# Nanobody replacements against a DUF3791 domain-containing protein

The target was a DUF3791 domain-containing protein from Bacteroidales.

Target sequence: MSEDGKMAMQANKSANVIKAICELYGVSLQEAVDAYYQSDTSELIEDGVADLQCRSDKYLATIIWEEHNEGKRIY

Starting nanobody, numbered sequentially along the chain: QVQLVESGGGLVQAGGSLRLSCAASGATSSLLRITWFRQAPGKEREFVAAVNLRSGSTTYLPSVKGRFTISRDNAKNTVYLQMSSLKPEDTAVYYCGGRDILAPPGTGLYSYWGQGTQVTVSS

A model of the two together, with the target as the first chain:
């Protein structure tokens, strides 16, 4: 895969995960963008750690949303 | 599989300090994050502080920010919670939780838990 193809796939992946956050949790685009980019998980996706970029958009959205709410959550 | 063991709890007077340790063993390369929680009698367990083991980024419960510091020693696979200016309302059992890089969906982020260490702050 070319370097330009990798960059396009990575840009599409983040957009698709953010879209999945919106769809699953009914939140605004801005809230989903904030959740994504504030997460530890988005760094792992972009760095290709443990092939996380290959996991489904819905799985990643779920993990990111749980991460975003961690400090507000009662365990 | 990862084991987490807390230590460092005890009895201390208000205004005092304690350092808690969360020692991790086993397949620790799978851990992304170590988080301290606490639970007082009759209350729900609450988040206290977290450290990302990859980036070093930290997050704190607002009521402890400025008083507690979470840190890590990668060589020892140990995360510390330095607690200062302790108040009676900090009395609780303190737990560390471990999040895997590949967290299971749908049940929360933490796959591993310690047994807890008691912190008691007397007035």
């Amino acid at each position: 895969m070319s370097e330009d193809g990798k960059m396009a796939m990575q840009a599409n992946k983040s957009a698709n995960v953010i879209k999945a956050i919106c769809e699953l949790y009914g939140v605004s685009l801005q809230e989903a963008v904030d959740a994504y980019y504030q997460s530890d998980t988005s760094e792992l996706i972009e760095d290709g750690v443990a092939d996380l970029q290959c996991r489904s958009d819905k799985y990643l959205a779920t993990i990111i949303w749980e991460e975003h709410n961690e400090g507000k959550r009662i365990y | 599989q990862v084991q987490l063991v807390e230590s460092g709890g005890g009895l201390v007077q208000a205004g005092g300090s304690l350092r808690l340790s969360c020692a991790a063993s086993g397949a620790t390369s799978s851990l992304l994050r170590i988080t301290w929680f606490r639970q007082a009698p009759g209350k729900e367990r609450e988040f206290v502080a977290a450290v990302n083991l990859r980036s070093g980024s930290t997050t704190y419960l607002p009521s402890v920010k400025g008083r507690f510091t979470i840190s890590r020693d990668n060589a020892k696979n140990t995360v510390y919670l330095q607690m200062s200016s302790l108040k009676p309302e900090d009395t609780a059992v303190y737990y560390c939780g471990g999040r895997d890089i590949l967290a299971p969906p749908g049940t929360g982020l933490y796959s591993y838990w310690g047994q807890g260490t008691q912190v008691t702050v007397s007035s």

All structures and outcomes were computed rather than measured, so every statement about binding is a prediction from a modelled interface.

## Arg54Tyr + Leu102Ile

Arg54Tyr + Leu102Ile came out ahead of the starting design in the prediction and became the current lead. In CDR2, Arg54 had rested on target Leu44 and formed a salt bridge with Asp47. Tyrosine hydrogen-bonded to that aspartate and lay across target Glu43, Leu44, Asp47 and Val49, plausibly a good match for a partly acidic, partly hydrophobic patch.

In CDR3, residue 102 shifted from target Leu52 to Arg55. Binder Arg99 and Trp113 also gained packing against target Glu67 and Tyr75, respectively. Neither replacement could be credited alone.

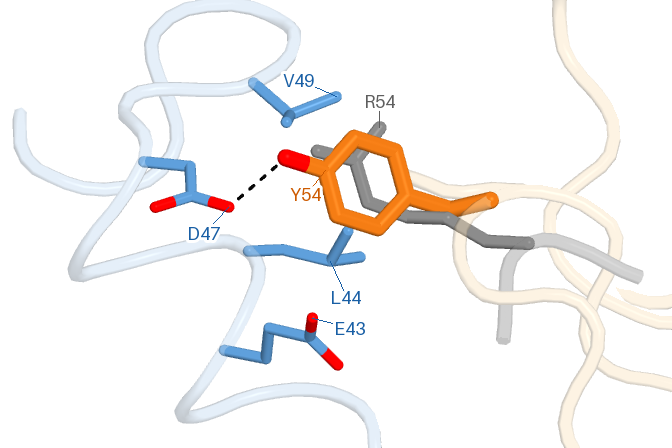
Arg54Tyr, with the old side chain gray, the new one orange, and target Glu43, Leu44, Asp47 and Val49 blue. Each close-up shows one of several predicted models, with close polar atoms joined by dashes; the text goes by what most predictions agree on, which may be fewer bonds.

## Ile101Val + Ala103Trp + Tyr110Ala

These three CDR3 replacements were predicted to destabilize the complex severely. Ile101 had touched target Val49 and Leu52, the Ala103 backbone had hydrogen-bonded to target Tyr59, and Tyr110 had lain against target Glu70 and Tyr75, hydrogen-bonding to the glutamate. The variant could not be placed reliably, so losing the tyrosine ring and crowding by tryptophan remained only possible causes.

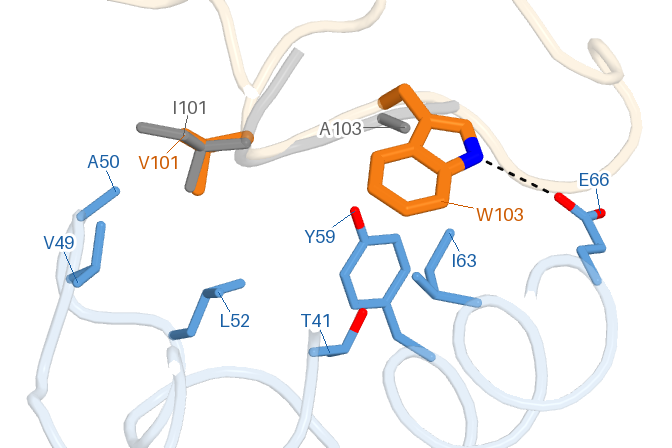
Ile101Val + Ala103Trp near target Val49, Leu52, Tyr59 and Ile63.

## Ile102Gln + Thr107Arg

With Ile102Gln + Thr107Arg, the design fell far behind the current lead in the prediction. Ile102 had leaned on target Arg55, while Thr107 only grazed target Glu66 and Arg73. Glutamine may have given up useful nonpolar contact, or the long arginine may have fitted poorly, but the binding geometry was too uncertain to tell.

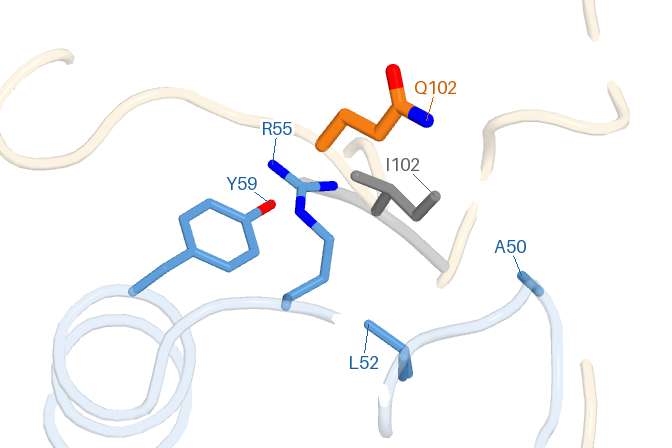
Ile102Gln beside target Ala50, Leu52, Arg55 and Tyr59.

## Ile101Phe + Leu109Arg

Ile101Phe + Leu109Arg was expected to reduce affinity sharply, and no dependable arrangement emerged. Ile101 had sat against target Val49 and Leu52, where a phenyl ring might have been too bulky. CDR3 Leu109 had packed along target Glu66 and Glu67. Those acids might seem to invite arginine, but glutamate also offers methylene groups for a leucine to rest on.

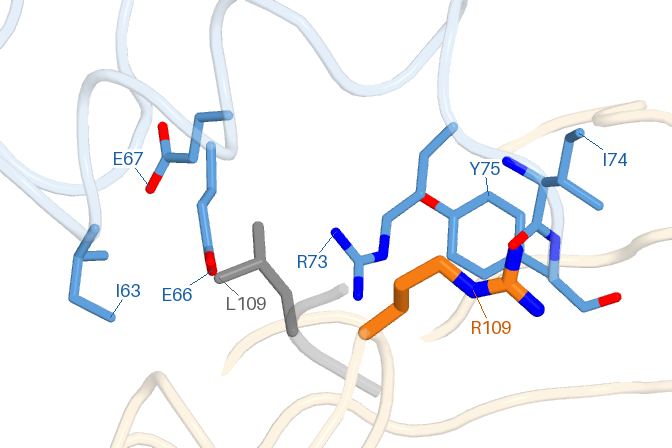
Leu109Arg, superimposed on the earlier design's pose, near target Ile63, Glu66 and Glu67.

## Ser55Asp + Arg99Ser + Gly106Glu

The modelled interface deteriorated greatly with this combination, leaving the nanobody's position unresolved. CDR3 Arg99 had hydrogen-bonded to target Thr41 and formed a salt bridge with Glu67, which serine could not reproduce. Ser55 had brushed target Glu43, and the Gly106 backbone had bonded to target Glu66. Removing a positive charge while adding two negative ones probably set up repulsion with this acidic surface.

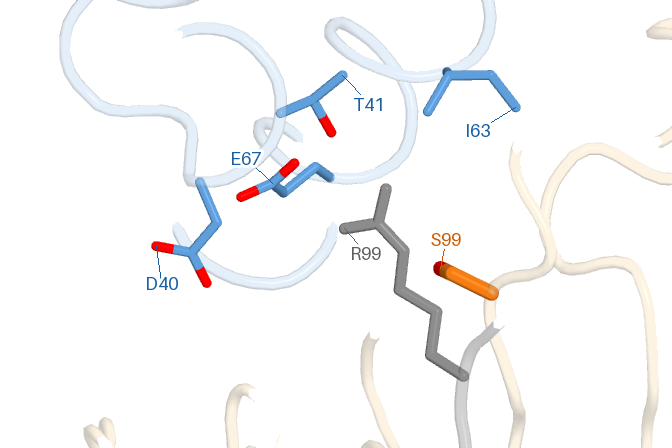
Arg99Ser among target Asp40, Thr41, Ile63 and Glu67.

## Arg33Thr + Gly108Asp

A large loss of affinity was predicted for Arg33Thr + Gly108Asp. In CDR1, Arg33 had formed salt bridges with target Asp40 and Glu70, while Gly108 in CDR3 had skimmed target Glu66 and Arg73. Threonine may have been too short, or aspartate unwelcome near Glu66, though there was no trustworthy pose to check either idea.

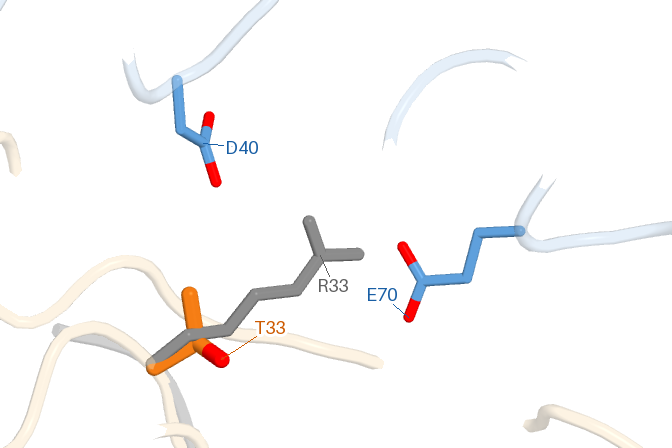
Arg33Thr, overlaid on the earlier design's pose, with target Asp40 and Glu70.

## Ile101Val + Gly106Pro

Ile101Val + Gly106Pro came out far behind in the prediction, with no clear binding mode. Valine removed a carbon from the side chain that had met target Val49 and Leu52. Proline, which lacks an amide hydrogen and restricts the backbone, may have prevented the hydrogen bond from residue 106 to target Glu66.

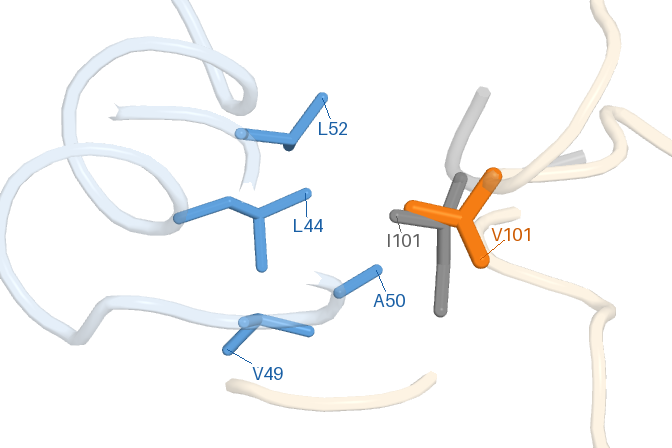
Ile101Val next to target Leu44, Val49, Ala50 and Leu52.

## Tyr54Phe + Leu109Met

The pair Tyr54Phe + Leu109Met was predicted to destabilize the complex. Phenylalanine kept the ring but lacked the hydroxyl, the likely hydrogen-bond donor to target Asp47. Methionine put a more flexible chain where leucine had met target Glu66 and Glu67. Either could have mattered, and the new contacts could not be assigned with confidence.

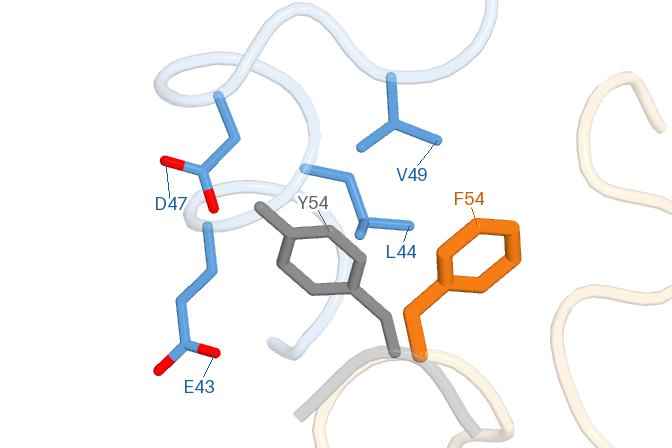
Tyr54Phe with target Glu43, Leu44, Asp47 and Val49.

## Arg99Ser + Leu109Lys

Expected affinity dropped steeply with Arg99Ser + Leu109Lys. Both original residues had contacted target Glu67, and Arg99 had also bonded to target Thr41. Lysine preserved the net charge, yet no convincing complex resulted, suggesting that a positive charge elsewhere in CDR3 could not stand in for those particular contacts.

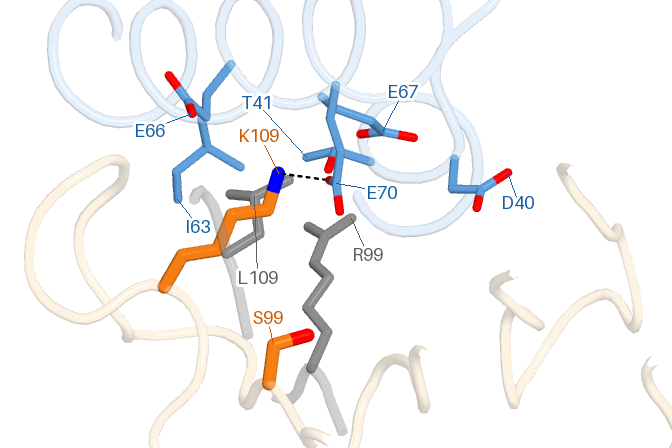
Arg99Ser + Leu109Lys near target Thr41, Ile63, Glu66 and Glu67.

## Tyr54Ile + Ala103Leu

Tyr54Ile + Ala103Leu made the modelled interface deteriorate badly. Isoleucine offered neither the broad ring nor the hydroxyl that tyrosine had presented around target Leu44 and Asp47. Ala103 had reached target Tyr59 through its backbone, so a larger side chain had no obvious role. With the pose uncertain, both explanations remained inferences.

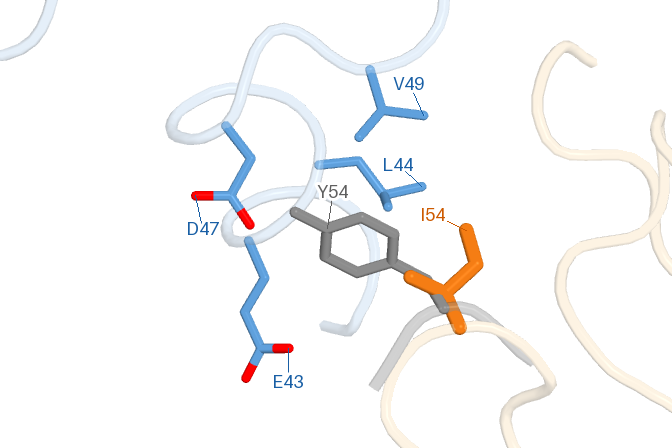
Tyr54Ile beside target Glu43, Leu44, Asp47 and Val49.

## Arg33His + Ser55Asn

With Arg33His + Ser55Asn, the modelled interface improved greatly, and this variant became the current lead. His33 traded arginine's salt bridges with target Asp40 and Glu70 for a hydrogen bond to Asp40. In CDR2, Asn55 hydrogen-bonded to target Glu43, which serine had scarcely reached.

CDR3 gained contacts too: Ile102 met target Ala50, and the backbones of Thr107 and Gly108 bonded to target Glu66. The compact histidine may have let the nanobody settle more favorably, although its effect was not separated from that of asparagine.

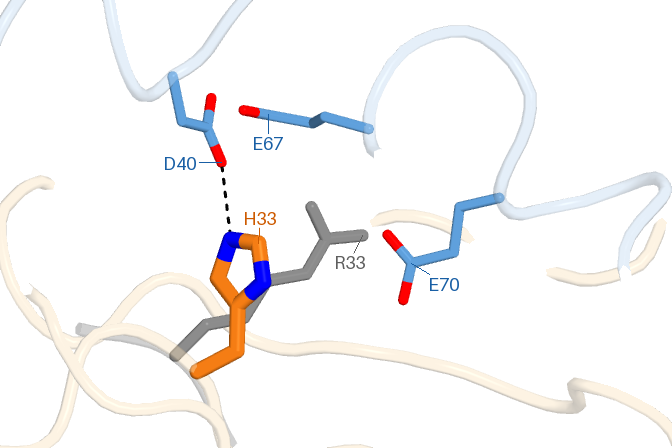
Arg33His with target Asp40, Glu67 and Glu70.

## Asn52Val + Arg99Tyr

The prediction put Asn52Val + Arg99Tyr far behind the new lead, without a reliable placement. Valine had no polar side chain to continue the hydrogen bond from CDR2 Asn52 to target Asp40. Tyrosine could not supply Arg99's salt bridge to target Glu67 and may also have missed target Thr41.

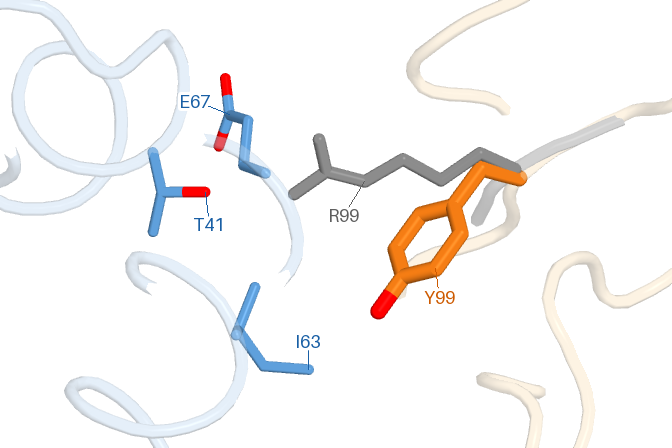
Arg99Tyr, laid over the earlier design's pose, with target Thr41, Ile63 and Glu67.

## His33Arg + Thr107Ala + Leu109Ala

This variant was expected to reduce affinity substantially. Arg33 recovered its salt bridges to target Asp40 and Glu70, but binder residues 107 and 108 lost their backbone hydrogen bonds to target Glu66. Ala109 hardly reached that glutamate, whereas leucine had covered target Ile63, Glu66 and Glu67. The restored charge pairs apparently did not make up for a loosened CDR3.

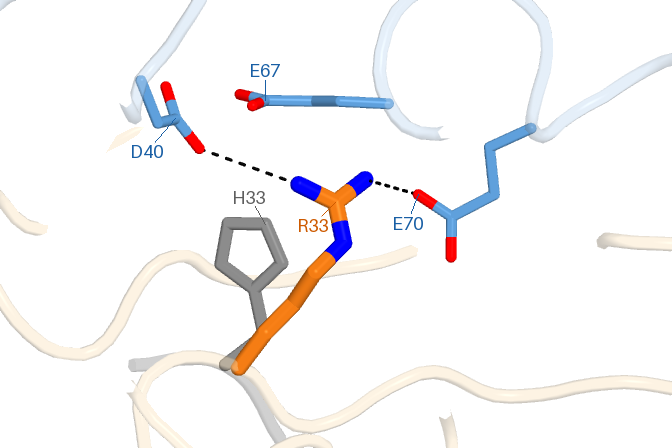
His33Arg near target Asp40, Glu67 and Glu70.

## Leu32Phe + Gly106Asn + Thr107Ser

These replacements were predicted to stabilize the complex and were carried forward in the current lead. In CDR1, Leu32 had packed against target Leu44; phenylalanine spread over Asp40 and Thr41 as well, and neighboring His33 gained packing against target Asp40. Asn106 and Ser107 kept the backbone hydrogen bonds to target Glu66. The ring's wider coverage was the most visible change, but it was not tested alone.

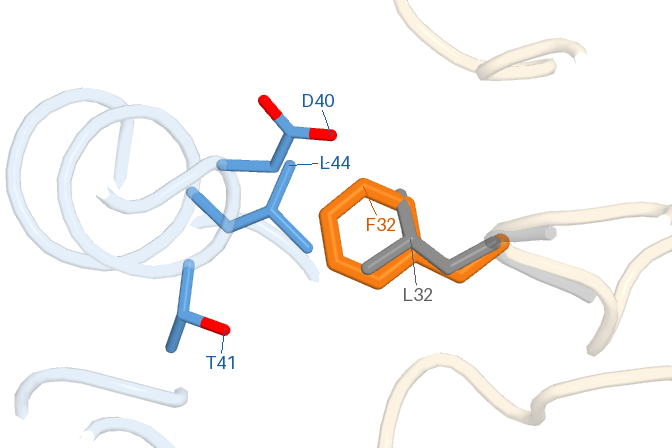
Leu32Phe beside target Asp40, Thr41 and Leu44.

## Phe32Leu + His33Arg + Leu109Phe

Together, these replacements caused a large deterioration in the modelled interface. Leu32 no longer reached target Thr41, while Phe109 touched the same glutamates as leucine had. Arg33 formed salt bridges with target Asp40, Glu67 and Glu70, but Arg99 lost its own bridge to Glu67 and its hydrogen bond to Thr41. The two binder arginines may have competed, at a cost that extra packing elsewhere did not repay.

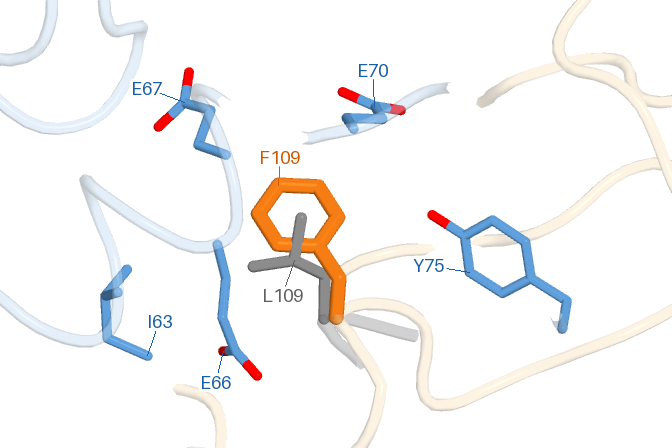
Leu109Phe among target Ile63, Glu66, Glu67, Glu70 and Tyr75.

## Gly108Tyr + Leu109Val

Strong destabilization was predicted for Gly108Tyr + Leu109Val, and the docking geometry was unclear. Gly108 had bonded through its backbone to target Glu66, in a stretch of loop that a bulky residue could have distorted. The shorter valine may also have fallen short of target Glu66, Glu67 and Glu70, which leucine had spanned.

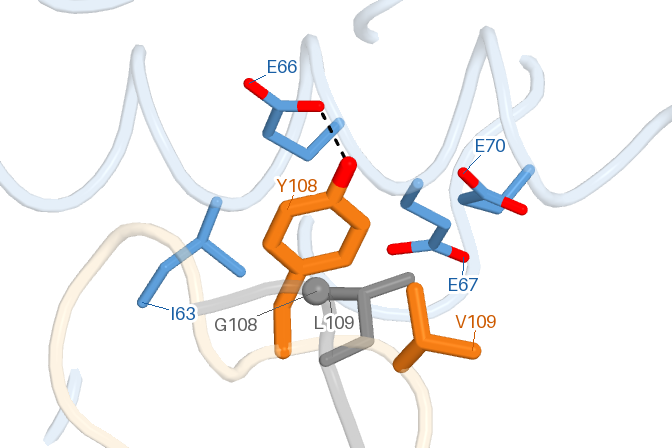
Gly108Tyr + Leu109Val with target Ile63, Glu66, Glu67 and Glu70.

## Tyr54Leu + Ser107His

Tyr54Leu + Ser107His finished far behind the current lead in the prediction. Leu54 merely brushed target Leu44 and Val49 and lacked tyrosine's bond to Asp47, while His107 lost the backbone bond to target Glu66. Phe32 also left target Thr41, and both His33's packing and Asn52's hydrogen bond with target Asp40 disappeared, suggesting that the disturbance had spread.

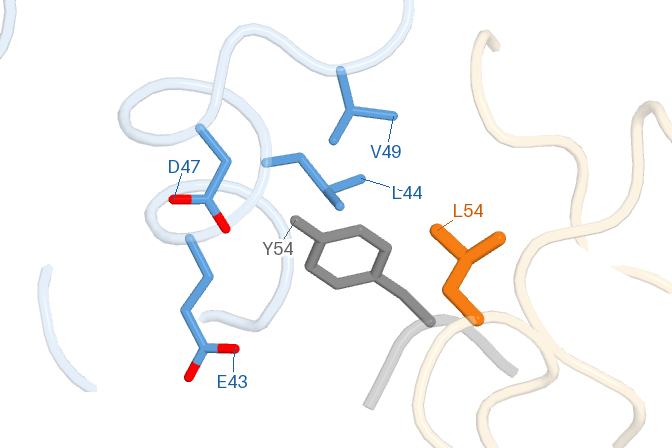
Tyr54Leu near target Glu43, Leu44, Asp47 and Val49.

## Tyr54Trp + Asn55Arg

Affinity was expected to fall sharply with Tyr54Trp + Asn55Arg. Tryptophan kept the hydrophobic contacts with target Leu44 and Val49 but lost those with Glu43 and Asp47, including the hydrogen bond. Binder Arg55 replaced asparagine's hydrogen bond to target Glu43 with a salt bridge, and Leu109 exchanged target Glu70 for Ile63. A bigger ring and a new charge pair seemed poor compensation for the original polar fit.

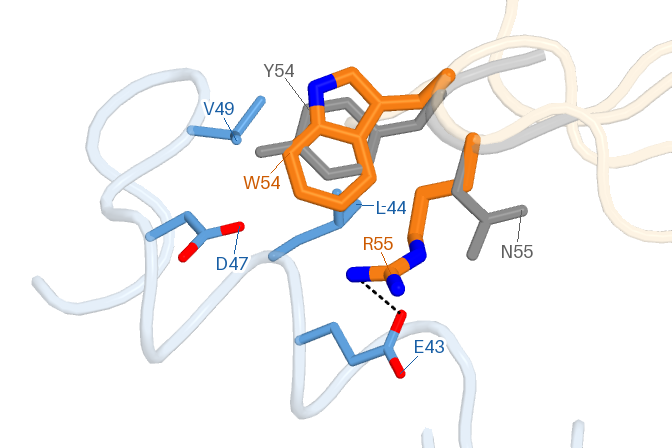
Tyr54Trp + Asn55Arg beside target Glu43, Leu44, Asp47 and Val49.

## Tyr54His + Ile101Val

Tyr54His + Ile101Val was predicted to destabilize the complex greatly and gave no credible pose. Tyr54 and Ile101 had both rested on target Leu44 and Val49, so shrinking them together may have uncovered that patch. Histidine may also have been too short to bond with target Asp47.

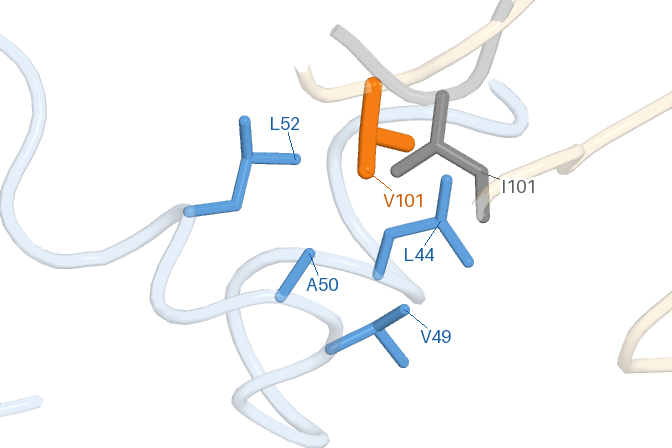
Ile101Val with target Leu44, Val49, Ala50 and Leu52.

## The resulting design and the target's preferences

The best design overall carried Leu32Phe + Arg33His + Arg54Tyr + Ser55Asn + Leu102Ile + Gly106Asn + Thr107Ser. It came out far ahead of the start in the prediction, with a confidently modelled interface.

Final sequence: QVQLVESGGGLVQAGGSLRLSCAASGATSSLFHITWFRQAPGKEREFVAAVNLYNGSTTYLPSVKGRFTISRDNAKNTVYLQMSSLKPEDTAVYYCGGRDIIAPPNSGLYSYWGQGTQVTVSS

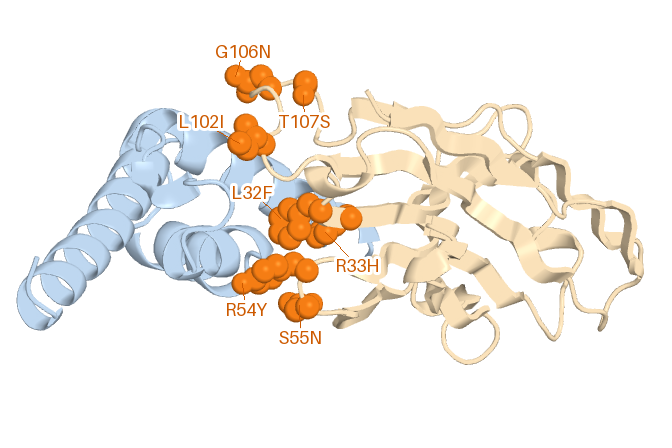
The whole final complex, with the target pale blue, the binder pale orange and side chains differing from the start as orange spheres.

The predictions favored covering target Leu44 and Val49 with aromatic Phe32 and Tyr54 and aliphatic Ile101, with Ile102 alongside on target Ala50 and Arg55. At the nearby acids, they favored hydrogen-bonding side chains: His33 and Asn52 for target Asp40, Asn55 for target Glu43, and Tyr54 for target Asp47.

Elsewhere in CDR3, the favored design kept positively charged Arg99 at target Thr41 and Glu67, Leu109 along the glutamates, and Tyr110 bonded to target Glu70. Backbone hydrogen bonds ran from Ala103 to target Tyr59 and from residues 106 to 108 to target Glu66. Pro105 rested on target Tyr59 and Thr62, and framework Phe47 and Pro62 met target Ile74 and Tyr75.

The predictions disfavored variants that replaced Tyr54, Arg99, Ile101 or Leu109, enlarged Ala103 or Gly108, put proline at 106, or added acidic residues. Extra salt bridges from arginine at binder positions 33 or 55 also went with poorer outcomes. Because replacements always came in groups, these preferences were patterns across variants rather than isolated effects.